A lone tryptophan, set on a strand among charged and aromatic side chains, marked the binding site on the target, a DUF1653 domain-containing protein from the Patescibacteria group. The binder was an antibody Fv. Every structure and every effect on binding was computed, not measured.

Target sequence: MKSLEIGAVYRHYKGTKVKVLFEAIQSETKEHLVIYMHLEDGIIWARPKHMFLENIILDGKEIERFEKIEQEILIKPR

Starting design: VH: EVQLVQSGAEVKKPGESLKISCKGSGYSFTSEWIGWVRQMPGKGLEWMGIIYPGNSDTRYSPSFQGQVTISADKSITTAYLQWSSLKASDTAMYYCARLRGSTLRSAYDLWGQGTLVTVSS VL: DIVMTQTPLSSPVTLGQPASISCRSSQSLELSNEDDYLSWLQQRPGQPPRLLIYEALLRESGVPDRFSGSGAGTDFTLKISRVEAEDVGVYYCMQSLELPFTFGGGTKVEIK

In silico complex, binder last:
Amino acid sequence: MKSLEIGAVYRHYKGTKVKVLFEAIQSETKEHLVIYMHLEDGIIWARPKHMFLENIILDGKEIERFEKIEQEILIKPR
Amino acid sequence: EVQLVQSGAEVKKPGESLKISCKGSGYSFTSEWIGWVRQMPGKGLEWMGIIYPGNSDTRYSPSFQGQVTISADKSITTAYLQWSSLKASDTAMYYCARLRGSTLRSAYDLWGQGTLVTVSS
Amino acid sequence: DIVMTQTPLSSPVTLGQPASISCRSSQSLELSNEDDYLSWLQQRPGQPPRLLIYEALLRESGVPDRFSGSGAGTDFTLKISRVEAEDVGVYYCMQSLELPFTFGGGTKVEIK
């Protein structure tokens, strides 16, 4: 399984850009979660870590569900 | 081997009770949801409800709320679908299915073989 | 409840030719500009359903690559690039965005 990079920016295969904030463990199920923020609206989301890091098959090509991208291109000063 | 094995076919009369079973094996039973789906003869699929055996969190379709009871016994990795008083309209094939993972926004990736329930006077 | 509408009801096809099945939802199945929570199931005659496609686009492990999903939001398509005899059966879409989960009415694929 690929490693998650906390603080990195990722792009969902539909184009949505997110920043990984931290990992968490769901207290009832013990499932590992990725906590991340959508860069466009700042809303924070959680999803299972294995699902975040999963490769998928799209149009016959294996790609990442969330692809890590270069931070300088995407982060604007606040 | 990862599988869901359901109890055998049932022939019942209206007013009788029934409890059918779905035994999961080869995976962590308490870490994944188990749903129940009805298919009436010659008809499509109808979602009845779902249970998370790890904490017994149980959700019903409004169409089946109060009509059936969904339960699980995690010590024997078995989910149940239960009627207190069968009706002729309960005649159908009943499938159990595993929803992958601990979240509801997933897909049914594993299905039992089905249990045919026939209710006739 | 999210209503799922499938077309056509029946799709007779010649062996080796493509088949295309449409599914439309009464509201968007996309969550937050991310995944679409739509699945495609195959039910061969006398068998339980089988998962083919999840999240609208993603082929389940062990499913032949002649099966593909496309679409987003409210409009989705399952394609079989070259229909084989074993592909005969009824195909269902299902949404898992919100409870209660709901199925399309089914599309029967048969060889003509």

Binder residues carry the prefix H: (heavy chain) or L: (light chain), and target residues have none. Numbering is sequential along each chain and follows no antibody scheme.

## Mutant 1: CDR-H3 and CDR-L2

The mutations were H:threonine 103 to valine, L:leucine 58 to lysine and L:arginine 59 to methionine. H:Thr103 had rested on Pro48 and L:Leu58 on Ile56, while L:Arg59 grazed Ile57. The mutant ranked lower than the starting design and could not be placed reliably on the target. A charged lysine beside nonpolar Ile56 was a plausible cause, though untested alone.

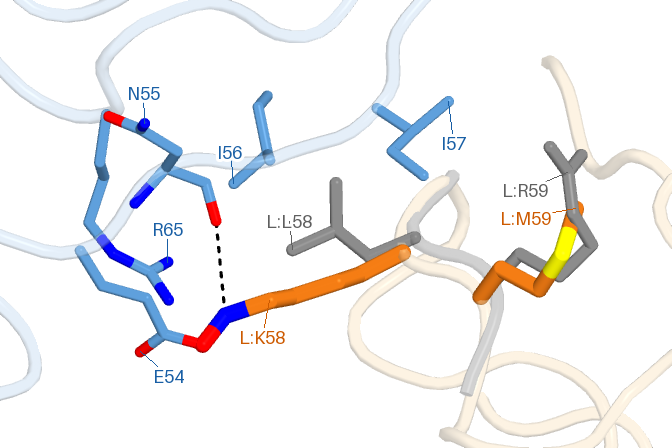
L:leucine 58 to lysine and L:arginine 59 to methionine near Ile56 and Ile57, with old side chains gray, new ones orange and target residues blue. Each close-up shows one of several predicted models, with close polar atoms joined by dashes; the text follows the consensus of the predictions, so the two can differ.

## Mutant 2: CDR-H3 and CDR-L3

This mutant combined H:serine 102 to threonine, H:serine 106 to aspartate and L:phenylalanine 101 to tyrosine. Only H:Ser102 had a steady contact, a hydrogen bond to Glu31. The ranking was essentially unchanged, and the starting design was retained. H:Thr102 kept the bond, presumably through its own hydroxyl, and also leaned against Glu31; the other two positions remained unengaged.

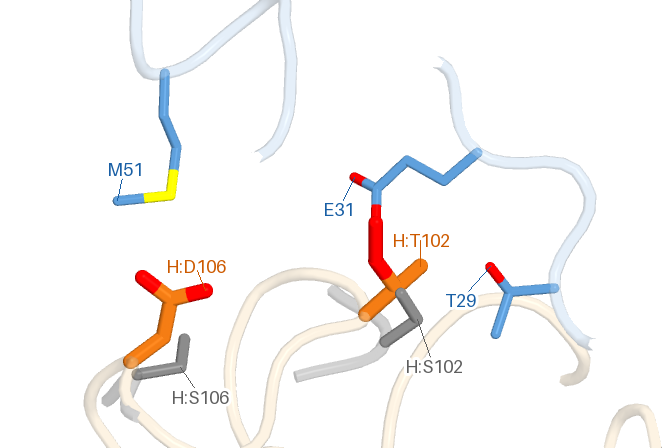
H:serine 102 to threonine and H:serine 106 to aspartate, with Thr29, Glu31 and Met51.

## Mutant 3: L:Glu55

In CDR-L2, L:glutamate 55 to arginine replaced a salt-bridge partner of Arg65. By the model, this mutant was less likely to bind. No dependable pose emerged, but the charge reversal probably turned attraction to Arg65 into repulsion.

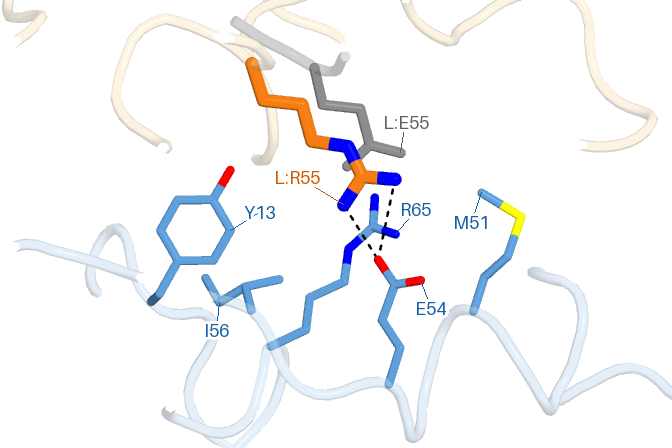
L:glutamate 55 to arginine, with Tyr13, Glu54 and Arg65.

## Mutant 4: H:Arg100 and L:Asn33

H:arginine 100 to lysine was paired with L:asparagine 33 to proline. H:Arg100 had no stable contact, whereas L:Asn33 in CDR-L1 made a backbone hydrogen bond to Thr16. The pair ranked lower, and its placement was uncertain. Proline lacks an amide hydrogen and restricts the backbone, so it may have disrupted that bond, although the lysine could also have contributed.

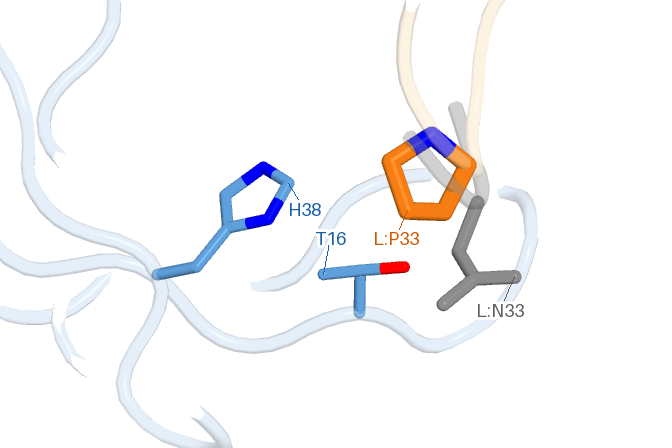
L:asparagine 33 to proline, with Thr16 and His38.

## Mutant 5: L:Arg59

The single mutation L:arginine 59 to glutamine altered a CDR-L2 residue that only brushed Ile57. It ranked higher and became the best design so far. L:Gln59 lay against Ile57, formed a backbone-to-backbone hydrogen bond with it, and bonded to the backbone of Gly60. The shorter, neutral amide probably fitted this strand and its adjoining loop better. Elsewhere, L:Glu55 gained a hydrogen bond to Tyr13, while H:Thr103 lost contact with Pro48 and L:Glu30 lost its salt bridge to Lys14.

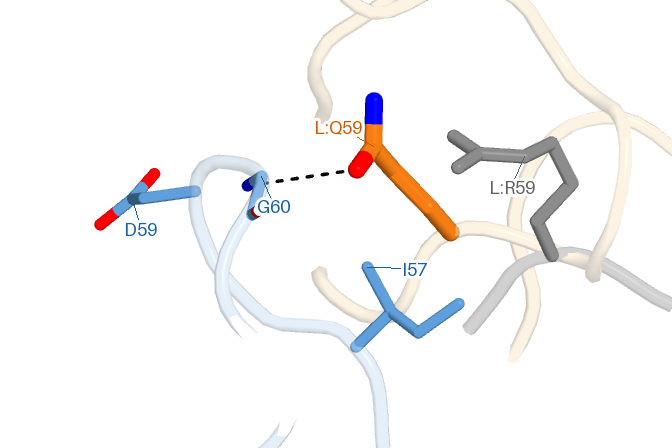
L:arginine 59 to glutamine, with Ile57, Asp59 and Gly60.

## Mutant 6: L:Leu57 and L:Ser61

Next came L:leucine 57 to phenylalanine and L:serine 61 to threonine, both in CDR-L2. Each old residue had lightly touched Ile57, and L:Leu57 also skimmed Tyr13, Lys14 and Leu58. The mutant ranked about level with the best design so far and was not kept. L:Phe57 settled against Lys14 and the L:Glu30 salt bridge returned, but L:Glu55 lost its bond to Tyr13, so gains and losses may have cancelled.

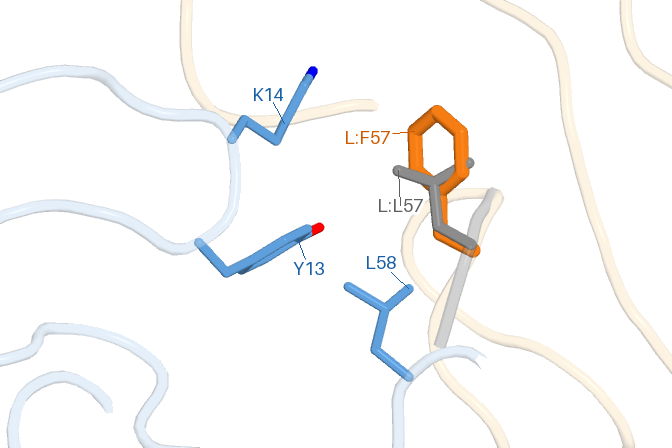
L:leucine 57 to phenylalanine, with Tyr13, Lys14 and Leu58.

## Mutant 7: H:Thr103

H:threonine 103 to methionine changed a CDR-H3 residue that by then had no steady partner. The predicted likelihood of binding hardly moved, and threonine stayed. The longer methionine reached Pro48, L:Glu30 regained Lys14, and L:Glu34 met Phe66. These added contacts did not explain the flat result.

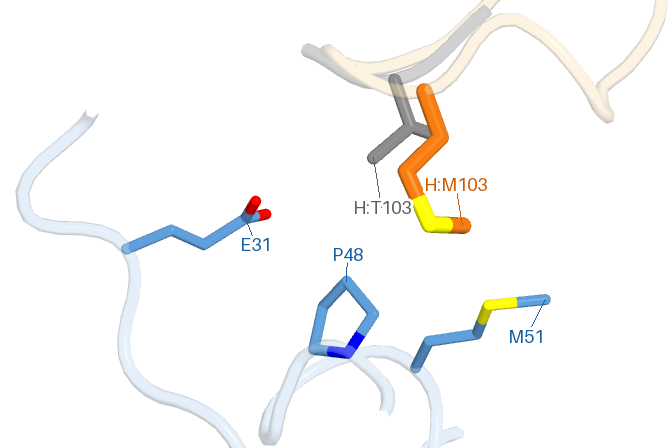
H:threonine 103 to methionine, with Glu31, Pro48 and Met51.

## Mutant 8: L:Asp36 and L:Leu58

Here L:aspartate 36 to asparagine accompanied L:leucine 58 to isoleucine. The aspartate had formed a salt bridge with Lys14, and the leucine had nestled among the target's Tyr13, Ile56 and Leu58. The model judged the mutant less likely to bind. L:Asn36 scarcely reached Lys14, L:Ile58 lost the target's Leu58, and L:Glu55 no longer bonded to Tyr13. Either the weaker engagement of Lys14 or a poorer fit of the β-branched isoleucine could have been responsible.

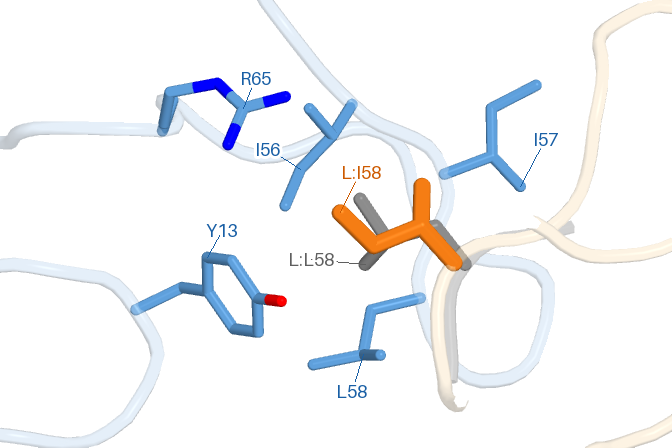
L:leucine 58 to isoleucine, with the target's Tyr13, Ile56 and Leu58.

## Mutant 9: L:Asp35

In CDR-L1, L:aspartate 35 to tryptophan replaced a residue that hydrogen-bonded to His12 and formed salt bridges with Arg47 and Arg65. The ranking stayed about the same, so aspartate was retained. L:Trp35 lay against all three partners and Met51. Broad packing by the indole apparently compensated for the lost polar bonds.

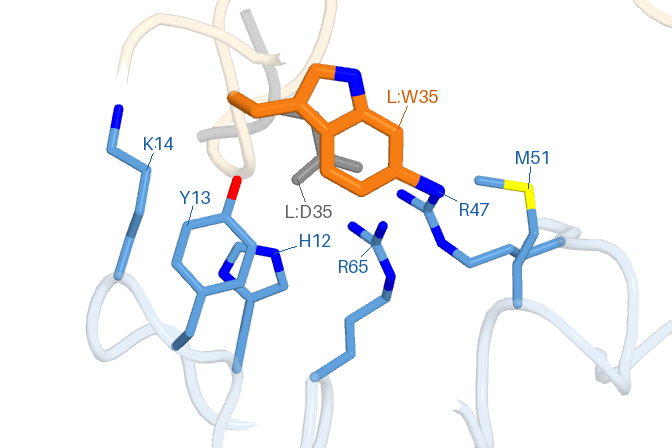
L:aspartate 35 to tryptophan, with His12, Arg47, Met51 and Arg65.

## Mutant 10: H:Thr103 and L:Glu55

H:threonine 103 to isoleucine was combined with L:glutamate 55 to threonine. H:Thr103 had been unengaged, while L:Glu55 bonded to Tyr13 and paired with Arg65, despite lying near the like-charged Glu54. A lower ranking followed, with no trustworthy model of the complex. Together with mutant 3, this suggested that the acid facing Arg65 mattered, though the isoleucine's effect could not be separated.

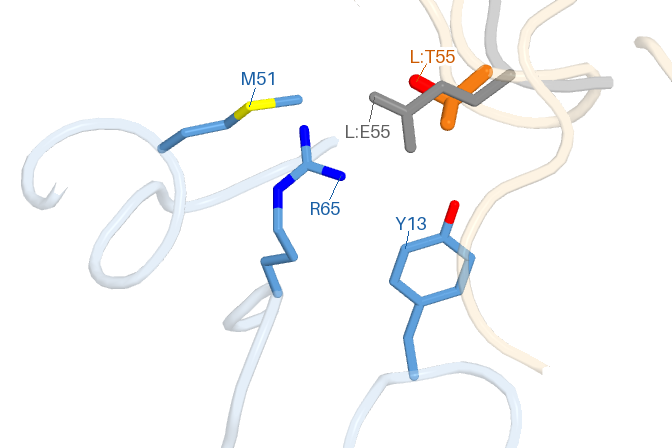
L:glutamate 55 to threonine, with Tyr13, Met51 and Arg65.

## Mutant 11: H:Gly101 and L:Asp36

The mutations were H:glycine 101 to tyrosine and L:aspartate 36 to serine. The CDR-H3 glycine had made no lasting contact, and the aspartate had paired with Lys14. This mutant ranked far higher and became the best design so far.

H:Tyr101 packed against Met51 and Glu54 and hydrogen-bonded to Glu54 and Arg65. L:Ser36 held Lys14 through a hydrogen bond, and H:Thr103 returned to Pro48. The tyrosine probably filled unused space, offering a ring for packing and a hydroxyl for the charged residues, but neither mutation was tested alone.

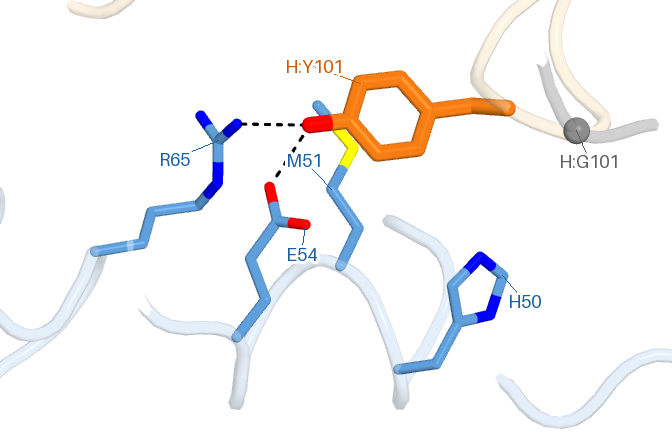
H:glycine 101 to tyrosine, with Met51, Glu54 and Arg65.

## Mutant 12: L:Glu34 and L:Asp35

Adjacent CDR-L1 residues were changed, L:glutamate 34 to tryptophan and L:aspartate 35 to glycine. L:Glu34 had rested on His12, bonded to His38 and paired with Arg47; L:Asp35 had engaged His12, Arg47 and Arg65. Binding was far less likely by the model, which found no convincing pose. Removing both acids probably left this basic patch without partners. Since position L:35 had tolerated tryptophan, the cause may also have been bulk at L:34 or glycine's inability to supply replacement packing.

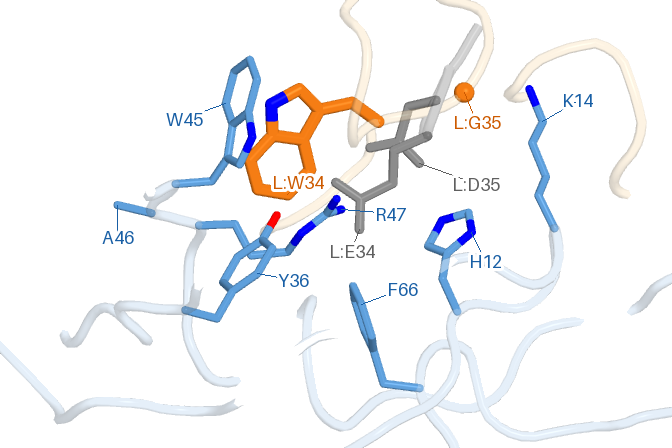
L:glutamate 34 to tryptophan and L:aspartate 35 to glycine, laid onto the earlier design's pose, with His12, Arg47 and Trp45.

## Mutant 13: H:Tyr101 and L:Ser36

The reversion H:tyrosine 101 to glycine came with L:serine 36 to arginine. The tyrosine had contacted Met51, Glu54 and Arg65, and the serine Lys14. The mutant ranked far lower. H:Gly101 made no steady contact, and L:Arg36 brought a positive charge close to Lys14. H:Thr103 also left Pro48, and L:Asp35 lost its bond to His12. Loss of the tyrosine and charge repulsion probably both contributed.

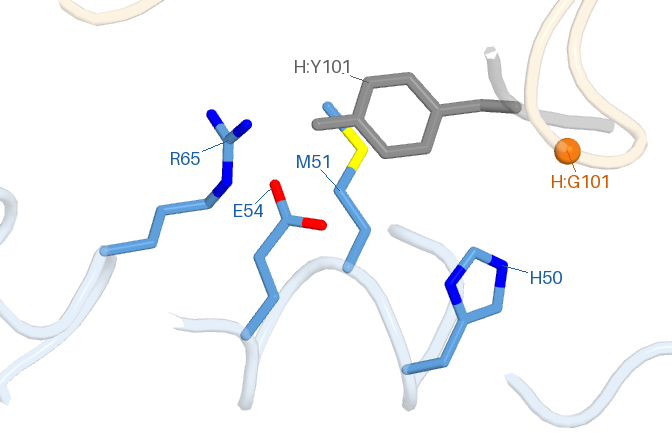
H:tyrosine 101 to glycine, with Met51, Glu54 and Arg65.

## Mutant 14: H:Arg105 and L:Leu29

H:arginine 105 to proline in CDR-H3 and L:leucine 29 to valine in CDR-L1 altered residues with no consistent target contact. The result ranked lower than the best design so far. Neither new residue engaged the target, but L:Ser36 lost its bond to Lys14. An indirect effect on loop shape was possible, although the contacts explained little.

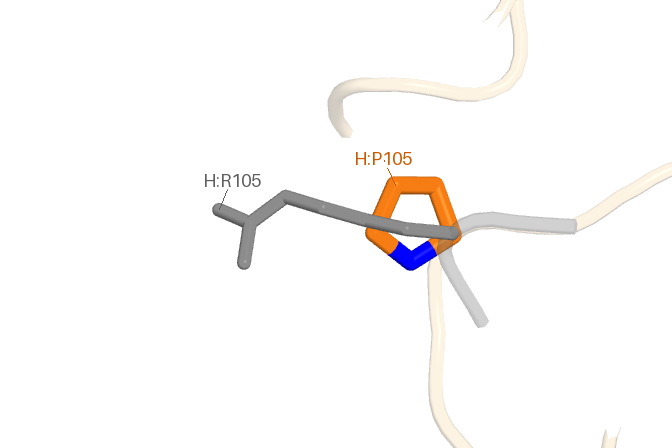
H:arginine 105 to proline, with no target residue close enough to be drawn.

## Mutant 15: CDR-H2, CDR-L1 and CDR-L3

This mutant carried H:asparagine 55 to threonine, L:glutamate 30 to aspartate and L:leucine 97 to phenylalanine. Only L:Glu30 had a steady partner, being paired again with Lys14. The model rated the mutant more likely to bind, and all three mutations were kept. H:Thr55 grazed Glu28 and Thr29, while L:Asp30 and L:Phe97 made no stable contact. L:Asn33 regained its backbone bond to Thr16 and packed against it. CDR-L1 may have settled more favorably, but no single mutation could be credited.

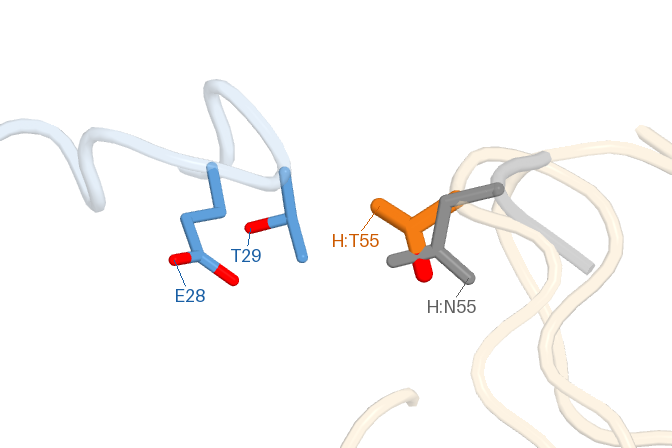
H:asparagine 55 to threonine, with Glu28 and Thr29.

## Overall design and site preferences

Mutant 15 was the best design overall and ranked far higher than the start, with a confidently predicted interface. It carried L:Gln59 from mutant 5, H:Tyr101 and L:Ser36 from mutant 11, and its own H:Thr55, L:Asp30 and L:Phe97.

Final design: VH: EVQLVQSGAEVKKPGESLKISCKGSGYSFTSEWIGWVRQMPGKGLEWMGIIYPGTSDTRYSPSFQGQVTISADKSITTAYLQWSSLKASDTAMYYCARLRYSTLRSAYDLWGQGTLVTVSS VL: DIVMTQTPLSSPVTLGQPASISCRSSQSLDLSNEDSYLSWLQQRPGQPPRLLIYEALLQESGVPDRFSGSGAGTDFTLKISRVEAEDVGVYYCMQSFELPFTFGGGTKVEIK

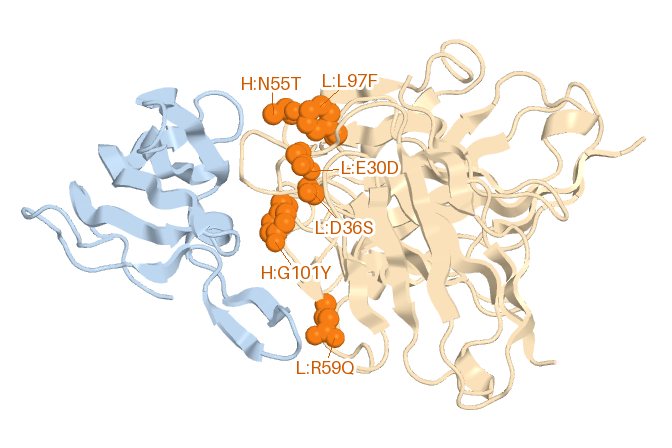
The whole final complex, with the target pale blue, the binder pale orange and side chains that differ from the start as orange spheres.

The predictions favored acids facing the target's arginines: L:Glu34 at Arg47, also bonding to Tyr36 and His38, and L:Glu55 at Arg65. Position L:35 accepted either aspartate or a broadly packing tryptophan, and a small hydrogen-bonding serine sufficed at L:36 beside Lys14. In CDR-L2, they favored leucine at L:58 against the target's Tyr13, Ile56 and Leu58, and glutamine at L:59 along its backbone. In CDR-H3, the highest-ranked designs had tyrosine at H:101 reaching Met51, Glu54 and Arg65, and a small hydroxyl side chain at H:102 for Glu31. Further packing came from L:Leu31 and L:Ser32 on Trp45, H:Tyr52 on Thr29 and H:Thr103 on Pro48.

The predictions disfavored positive charge at L:55. Less certainly, because the mutations came in combination, they also disfavored positive charge at L:36 or L:58, proline at L:33 or H:105, glycine at H:101, and removal of both acids at L:34 and L:35.